# Side-chain swaps in an antibody Fv against a Thermococcus TIGR04140 protein

Target, a TIGR04140 family protein from Thermococcus: MRKKLITAIPPDEVLKIKEISKAKVEIKIREVGLYFGMPRWMVVIDGSDEEVEKFMGVLMRSRAGG

Starting Fv, numbered sequentially along each chain: VH: EVQLVQSGAEVKKPGSSVKVSCKASGGSTSNVAYSWVRQAPGQGLEWMGGILPKVDFANYAQKFQGRVTITADESTSTAYMELSSLRSEDTAVYYCARLSENKKTITLSWGQGTLVTVSS VL: NFMLTQPHSVSESPGKTVTISCTRSSGSFSKFGAYWYQQRPGSAPTTVIYRNDKRASGVPDRFSGSIDSSSNSASLTISGLKTEDEADYYCQSADAFGPYGVFGGGTKLTVL

Computed backbone of the complex, before any changes:
């Protein structure tokens, strides 16, 4: 599975989320610039369906923070 | 000022799907976001999800994850919301809202609403 | 996930000032922004305040928004109340995945 998302979660926090989730995924991050007053990044997550969902579960719990 | 015109009212049976459109006329072509919001009779506003069309990224409220699909066509300035597996409690007015950003100015406009009635 | 909490109703007399509060459970208004909408009976919502304290086009300057970082709350203040201000008022804020997000439960403003 490959999942693409846009987030204001900075790259170092996204990588910490990968470590916390223990998901076996490949992550590519690039900056997409300011988007409604916040810097945002495109995050591409690639791995098995199970491992991507594992990562996404932890990531989505961080949505209120930032 | 941006004007948002939504598709007309619909009457649907339980278990079916509905797709509501929202066409924008005028406004900035810079950063744009669409948001879909519903309001059941006598209730408050409930956010369903939204989309950043330029980067094709949709995000949904947990309650609607798996039942809602939000898409946009930048060439026609139109956003869509499709809700599947309809139930009677999905009877509501469905609103689109459009945010546009030009430099530091944000314009936020609302559509007129689309009544979706789910009944047998 | 986060929640926005508003009082169910507020009332005040014409010519007076009212403040409607909105408290955010996690994450900050200073980071994600507070938005305020007015909805009159039978009508679509209209935007009053965006990004904490900025008035939408055409909104009278007697409408103002503010945030308090220490309590993580936003406020909509309406001075010189008019009977036409009688409406439901909703706050909204965003999360890390977009400039949009959940709404507060709404506050019914009665102008007596």
């Amino acid at each position: 599975m490959r999942k693409k998302l846009i987030t204001a979660i900075p790259p170092d926090e996204v990588l910490k989320i990968k470590e916390i989730s223990k998901a076996k995924v490949e992550i590519k991050i690039r900056e997409v610039g300011l988007y409604f007053g916040m810097p945002r990044w495109m995050v591409v997550i690639d791995g098995s369906d199970e491992e991507v969902e594992k990562f996404m579960g932890v990531l989505m719990r961080s949505r209120a923070g930032g | 000022e941006v004007q948002l015109v939504q598709s007309g009212a619909e009457v649907k049976k339980p278990g079916s799907s509905v797709k509501v459109s929202c066409k924008a006329s005028g406004g900035s072509t810079s950063n744009v976001a669409y948001s879909w919001v519903r309001q059941a009779p006598g209730q408050g506003l409930e956010w369903m999800g939204g989309i950043l069309p330029k980067v094709d990224f949709a995000n949904y409220a947990q309650k609607f994850q798996g039942r809602v699909t939000i898409t946009a066509d930048e060439s026609t300035s139109t956003a869509y919301m499709e809700l599947s597996s309809l139930r009677s409690e999905d009877t509501a007015v469905y609103y689109c809202a459009r945010l546009s950003e030009n430099k530091k100015t944000i314009t936020l406009s609302w559509g007129q609403g689309t009544l979706v009635t789910v009944s047998s | 996930n986060f929640m926005l909490t508003q009082p169910h109703s507020v009332s005040e007399s014409p010519g007076k000032t009212v403040t409607i509060s909105c408290t955010r459970s996690s994450g900050s208004f200073s980071k994600f922004g507070a938005y305020w909408y007015q909805q009159r009976p039978g009508s679509a919502p209209t935007t009053v305040i965006y990004r904490n304290d900025k008035r939408a086009s055409g909104v009278p300057d007697r409408f103002s928004g503010s945030i308090d970082s220490s309590s993580n709350s936003a406020s909509l203040t309406i001075s010189g109340l008019k009977t036409e201000d009688e409406a439901d008022y909703y706050c909204q804020s965003a999360d890390a995945f977009g400039p949009y997000g959940v709404f507060g439960g709404g506050t019914k403003l009665t102008v007596l």

Every structure and binding outcome here was predicted by computation, and none was measured.

## 1. VH N31F, VH E101Y and VL D95W

In the starting template, VH Asn31 lay against target Tyr35 and Phe36. VH Glu101 hydrogen-bonded to the backbone of target Phe36 and Gly37, while VL Asp95 grazed target Arg40, Arg63 and Ala64.

The mutant's predicted interaction lost much of the template's strength. No reliable pose emerged. The loss of the glutamate's bonds may have contributed.

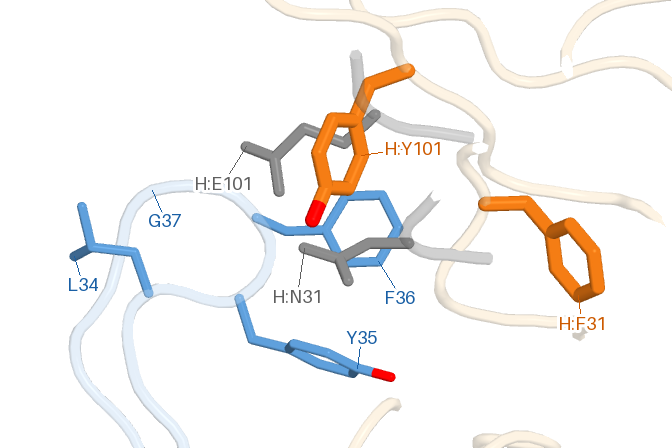
VH E101Y and N31F overlaid on the template's pose, with old side chains gray, new ones orange and target Leu34 to Gly37 blue. Only one of the repeated predictions is pictured each time, with dashes for its possible hydrogen bonds; the text follows the consensus of the predictions, so the two can differ.

## 2. VH V32P, VH V55S and VL G98P

VH Val55 rested on target Met42. VH Val32 brushed target Tyr35 and Phe36, and VL Gly98 just reached target Arg40.

With these swaps, the modelled complex seemed far more loosely bound. Its geometry was uncertain, but the prolines may have strained their loops.

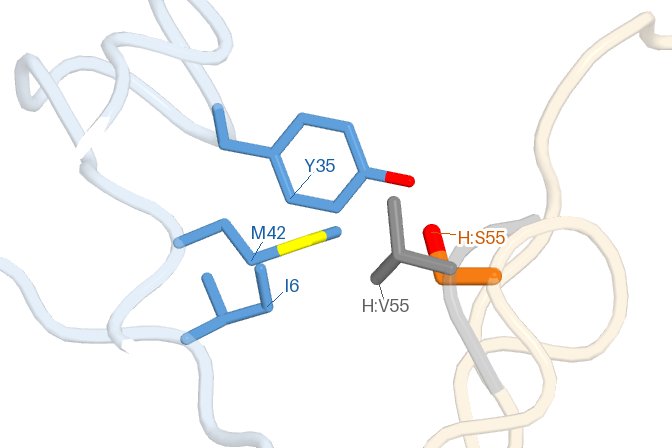
VH V55S overlaid on the template's pose, beside target Ile6, Tyr35 and Met42.

## 3. VH S100V, VH E101F and VL P99M

All three original residues met target Phe36, VH Ser100 only faintly.

The prediction was a probable large impairment, with no dependable pose. Phenylalanine could not have supplied the side-chain hydrogen bonds of VH Glu101, one possible cause.

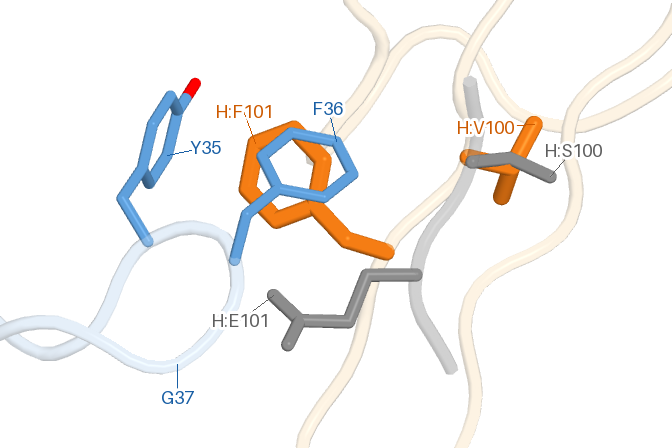
VH E101F and S100V overlaid on the template's pose, beside target Tyr35, Phe36 and Gly37.

## 4. VH N31I and VL F97Y

VH Asn31 touched target Tyr35 and Phe36, while VL Phe97 nestled against target Thr7, Leu59 and Met60.

Once the swaps were introduced, the predicted interaction weakened sharply. New contacts could not be assigned, although a hydroxyl may have suited that largely nonpolar patch poorly.

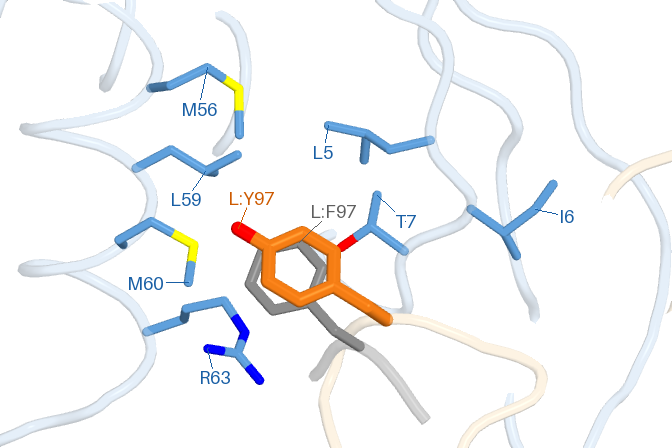
VL F97Y near target Thr7, Leu59, Met60 and Arg63.

## 5. VL R51K, F97V and G98P

VL Arg51 had no consistent partner, VL Phe97 leaned on the target helix at Leu59 and Met60, and VL Gly98 skimmed target Arg40.

With these swaps in place, the binder was predicted to underperform the template badly. No trustworthy pose remained, perhaps because the ring was gone or proline distorted the loop.

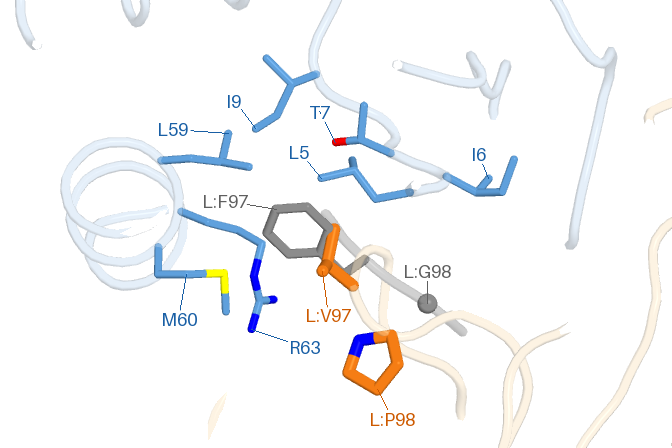
VL F97V and G98P near target Ile6, Thr7, Leu59 and Met60.

## 6. VH F57W, VL K31V and VL D95S

VH Phe57 covered target Leu5 and Ile6, VL Lys31 lay along target Met38, and VL Asp95 made only glancing contacts.

The computed interaction lost considerable strength against the template. The mutant could not be placed reliably, leaving the cause unresolved.

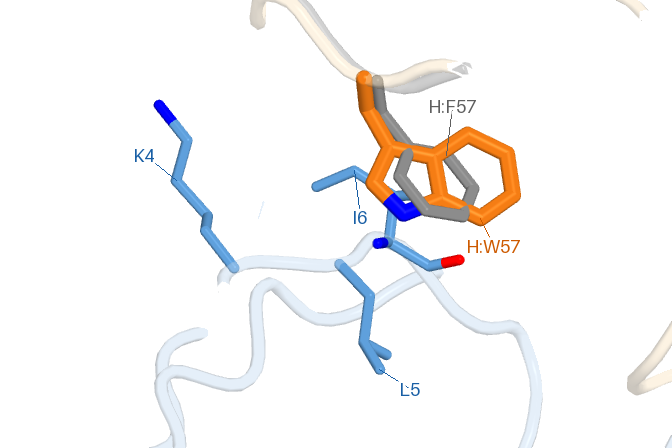
VH F57W overlaid on the template's pose, beside target Lys4, Leu5 and Ile6.

## 7. VL A96V

In CDR-L3, VL Ala96 bonded through its backbone to target Thr7 and Ala8 and touched target Ile9.

With A96V, the modelled complex seemed more tightly bound, and the mutant became the template. Valine kept those contacts, added packing against target Ala8 and Arg63, and bonded through its backbone to target Arg40. VL Gly98 gained a backbone pairing with target Ile6, while VH Leu99 and Glu101 reached target Tyr35. The branched side chain probably filled spare room and seated the loop better.

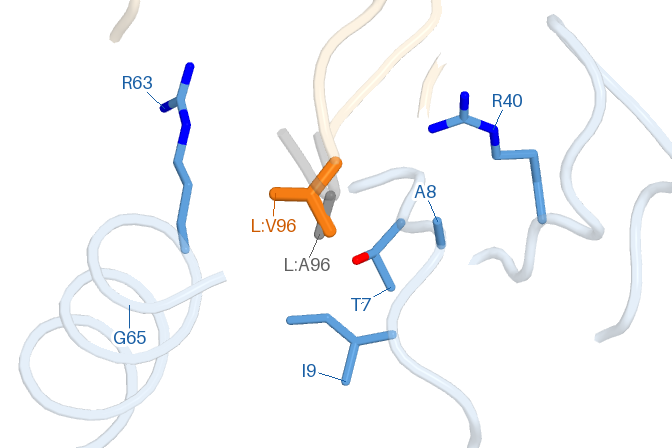
VL A96V among target Thr7, Ala8, Ile9, Arg40 and Arg63.

## 8. VH I106M, VH L108I and VL A94V

In the new template, VL Ala94 touched target Phe36, whereas VH Ile106 and Leu108 had no lasting contact.

The prediction was a probable improvement, and all three swaps were kept. VH Met106 and VL Val94 pressed on target Phe36 and VH Ile108 grazed it, although VL Gln92 lost contact with it. A snugger nonpolar enclosure of the ring was the likely shared benefit.

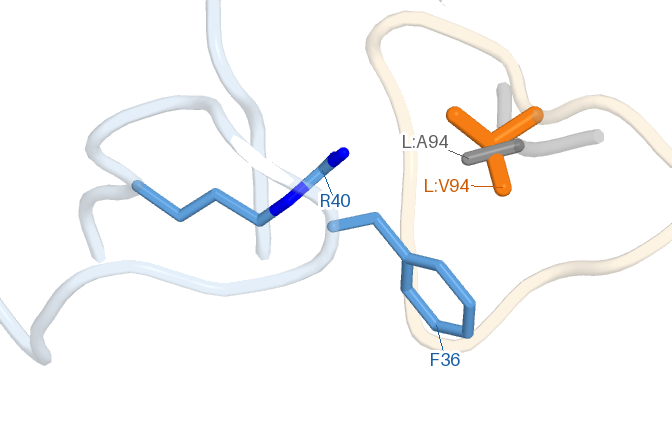
VL A94V beside target Phe36 and Arg40.

## 9. VL Y35D

VL Tyr35 lay against target Phe36 and hydrogen-bonded to its backbone.

Once Y35D was introduced, the predicted interaction weakened greatly, and no credible pose remained. Aspartate presumably removed a wall of the enclosure and put a charge beside a nonpolar ring.

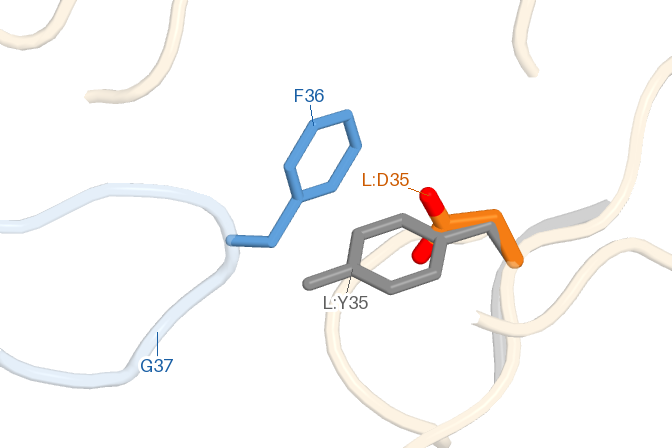
VL Y35D overlaid on the template's pose, beside target Phe36 and Gly37.

## 10. VL Y35W

The same tyrosine, with its packing and hydrogen bond to target Phe36, was swapped for tryptophan.

With Y35W in place, the binder roughly matched the template in predicted binding, and tyrosine stayed. Tryptophan lost the bond but kept the packing, and VL Gln92 regained contact with target Phe36. Aromatic surface apparently mattered more here than the bond.

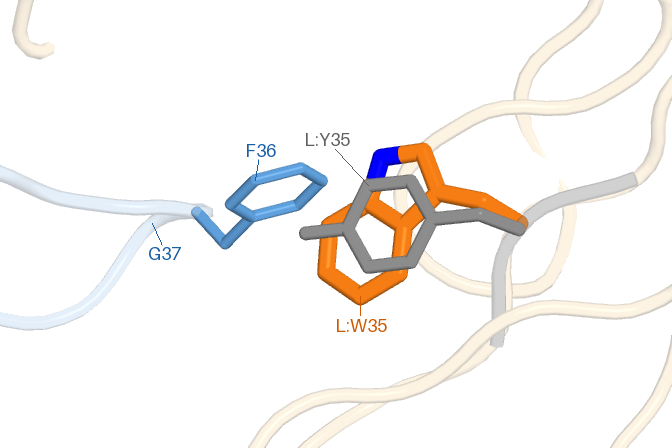
VL Y35W beside target Phe36 and Gly37.

## 11. VH N102T and VL D95A

VH Asn102 brushed target Leu34. VL Asp95 by now formed a salt bridge with target Arg63 and bonded through its backbone to target Arg40.

The predicted interaction gained strength over the template, and both swaps were carried forward. VH Thr102 remained peripheral, VL Ala95 kept only the backbone bond, and VL Ser26 gained packing and a hydrogen bond with target Gly65. That new contact may have outweighed the lost salt bridge, but neither swap was tested alone.

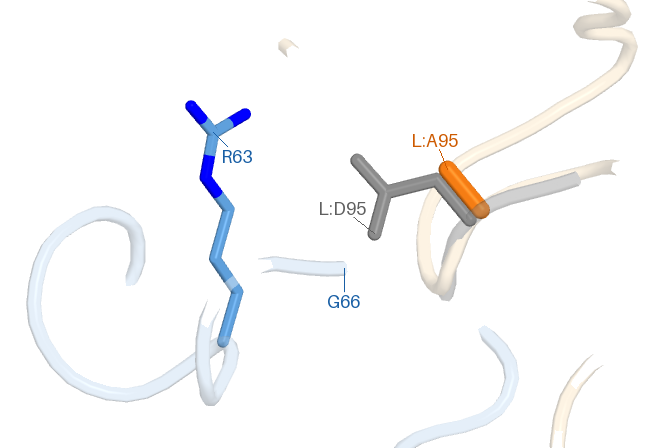
VL D95A near target Arg63 and Gly66.

## 12. VH E101W, VH K103L and VL P99W

VH Glu101 bonded to the backbone of target Phe36 and Gly37 and rested on target Leu34 and Tyr35. VH Lys103 grazed target Leu34, and VL Pro99 met target Tyr35.

With these swaps, the modelled complex seemed much more loosely bound. VH Trp101 touched only target Leu34, and VH Leu103 had no stable partner. VL Trp99 contacted target Ile6 and Tyr35, but VL Tyr100 lost its bond to the latter. The added bulk probably could not repay the lost hydrogen bonds.

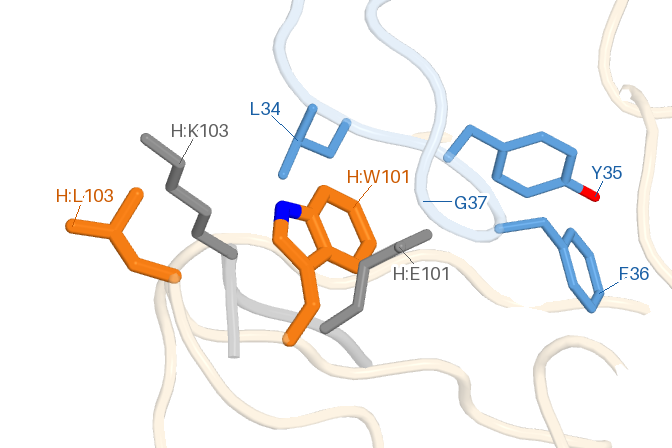
VH E101W and K103L beside target Leu34 to Gly37.

## 13. VH N31V, VH L99N and VL Y35G

VH Asn31 bonded to the backbone of target Leu34, VH Leu99 lay against target Tyr35 and Phe36, and VL Tyr35 held target Phe36.

The prediction was a probable severe impairment. VH Val31 and VL Gly35 made no lasting contact, although VH Asn99 bonded to the backbone of target Leu34 and Phe36. New polar contacts seemingly failed to offset the losses, which included the VL aromatic ring.

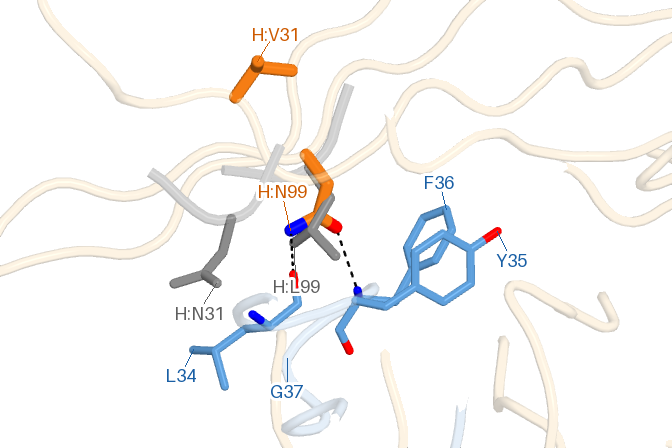
VH L99N and N31V near target Leu34 to Gly37, with the template overlaid on the mutant's pose.

## 14. VH L52Y, VH E101M and VL F32E

VH Leu52 touched target Ile6 and Tyr35, VH Glu101 held the backbone of target Phe36 and Gly37, and VL Phe32 covered target Met38 and Gly66.

Once the swaps were introduced, the computed interaction weakened drastically and the pose became indeterminate. Every replacement of VH Glu101 had fared poorly, suggesting that its bonds mattered, though each came with other swaps.

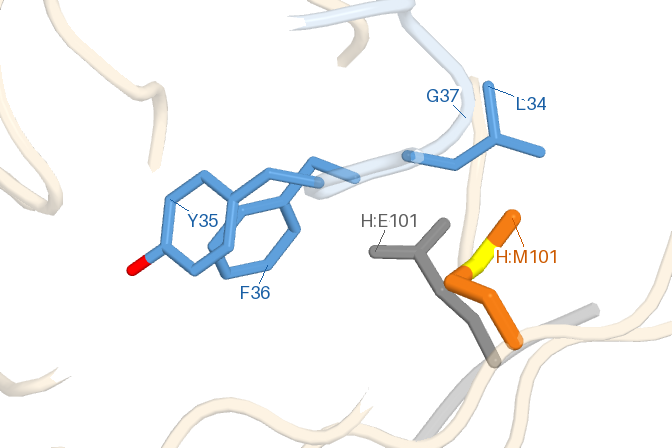
VH E101M beside target Leu34 to Gly37.

## 15. VL Y100I and G101A

VL Tyr100 bonded to target Tyr35 through its own backbone, and VL Gly101 had no regular partner.

With both swaps in place, the binder was predicted to outperform the template and replaced it. VL Ile100 kept the bond, and VL Ala101 just reached target Tyr35. VL Val94 gained contact with that tyrosine, as did VH Ile108 and VL Gln92 with target Phe36. The benefit was probably indirect, through repacking around both rings.

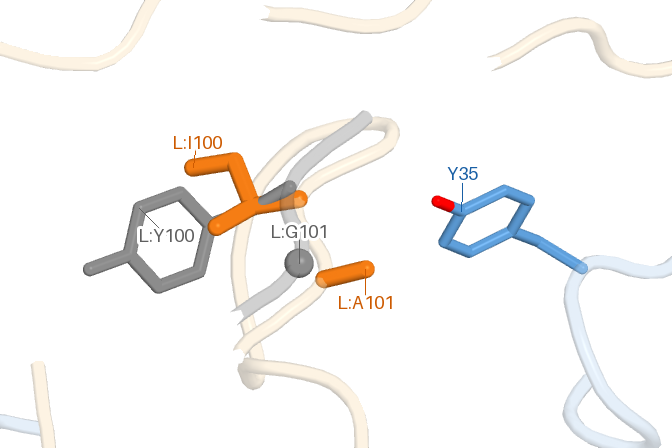
VL Y100I and G101A beside target Tyr35.

## 16. VL F32T and V94W

VL Phe32 lay over target Met38 and Gly66, and VL Val94 adjoined target Tyr35 and Phe36.

The mutant's predicted interaction lost a great deal of strength. VL Thr32 only skimmed target Phe36 and Met38, VL Trp94 touched target Phe36 alone, and VH Asn31, Leu99 and Ile108 lost packing. Threonine may have been too small and tryptophan too large.

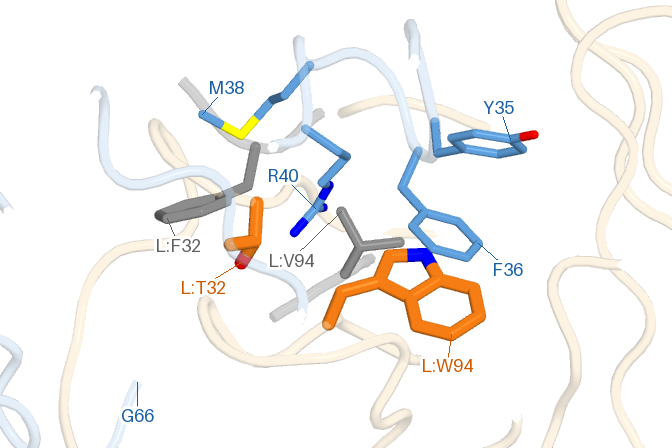
VL F32T and V94W near target Tyr35, Phe36, Met38 and Gly66.

## 17. VL F32Y, V94H and V96A

VL Phe32 met target Met38 and Gly66, VL Val94 met target Tyr35 and Phe36, and VL Val96 sat against target Ile9, Arg63 and Gly66.

With these swaps, the modelled complex seemed more loosely bound. VL Tyr32 hydrogen-bonded to target Arg63, and VL His94 to target Phe36 and Arg40. However, the histidine no longer touched target Tyr35, and VL Ala96 lost target Thr7, Ile9 and Arg63. Lost packing probably outweighed the new bonds, consistent with mutant 7.

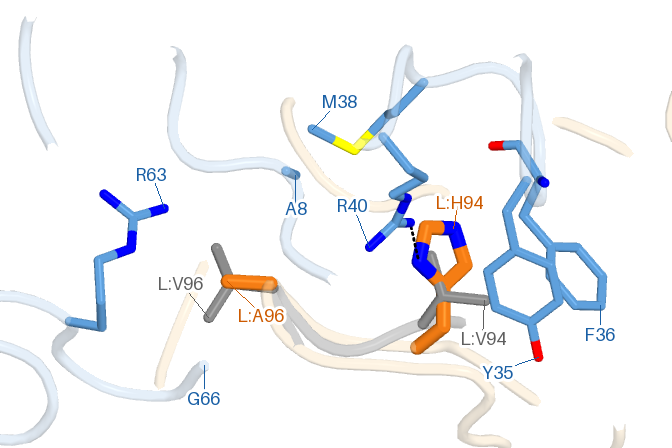
VL V96A and V94H near target Ala8, Tyr35, Phe36, Arg40 and Arg63.

## What this target wants from a binder

Mutant 15 was the best design, with a confidently modelled interface and far better predicted binding than the start. It carried VH N102T, I106M and L108I, and VL A94V, D95A, A96V, Y100I and G101A.

Final Fv: VH: EVQLVQSGAEVKKPGSSVKVSCKASGGSTSNVAYSWVRQAPGQGLEWMGGILPKVDFANYAQKFQGRVTITADESTSTAYMELSSLRSEDTAVYYCARLSETKKTMTISWGQGTLVTVSS VL: NFMLTQPHSVSESPGKTVTISCTRSSGSFSKFGAYWYQQRPGSAPTTVIYRNDKRASGVPDRFSGSIDSSSNSASLTISGLKTEDEADYYCQSVAVFGPIAVFGGGTKLTVL

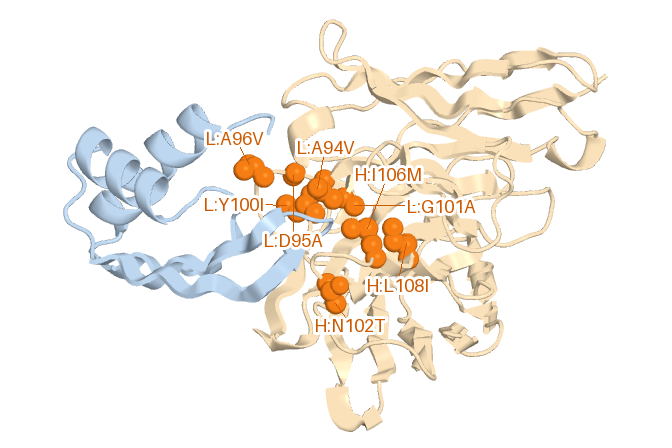
The final complex, with the target pale blue, the binder pale orange and side chains changed from the start as orange spheres.

The predictions favored a largely nonpolar enclosure for target Tyr35 and Phe36, built from VH Leu99, Met106 and Ile108, a compact VL Val94 and an aromatic residue at VL 35. VH Asn31 and Glu101 supplied polar partners for the adjacent target backbone.

They also favored a CDR-L3 backbone bonded to target Ile6 through Ala8 and Arg40, with valine at VL 96, the only gain traced to a single swap, and phenylalanine at VL 97 against the target helix. Hydrophobic VH Leu52, Val55 and Phe57 and VL Phe32 covered the target's strands.

Aspartate at VL 35 was clearly disfavored. So, on evidence from combined swaps only, were replacing VH Glu101 or VL Phe97, proline at VL 98, large rings at VL 94, and trading close packing for new hydrogen bonds.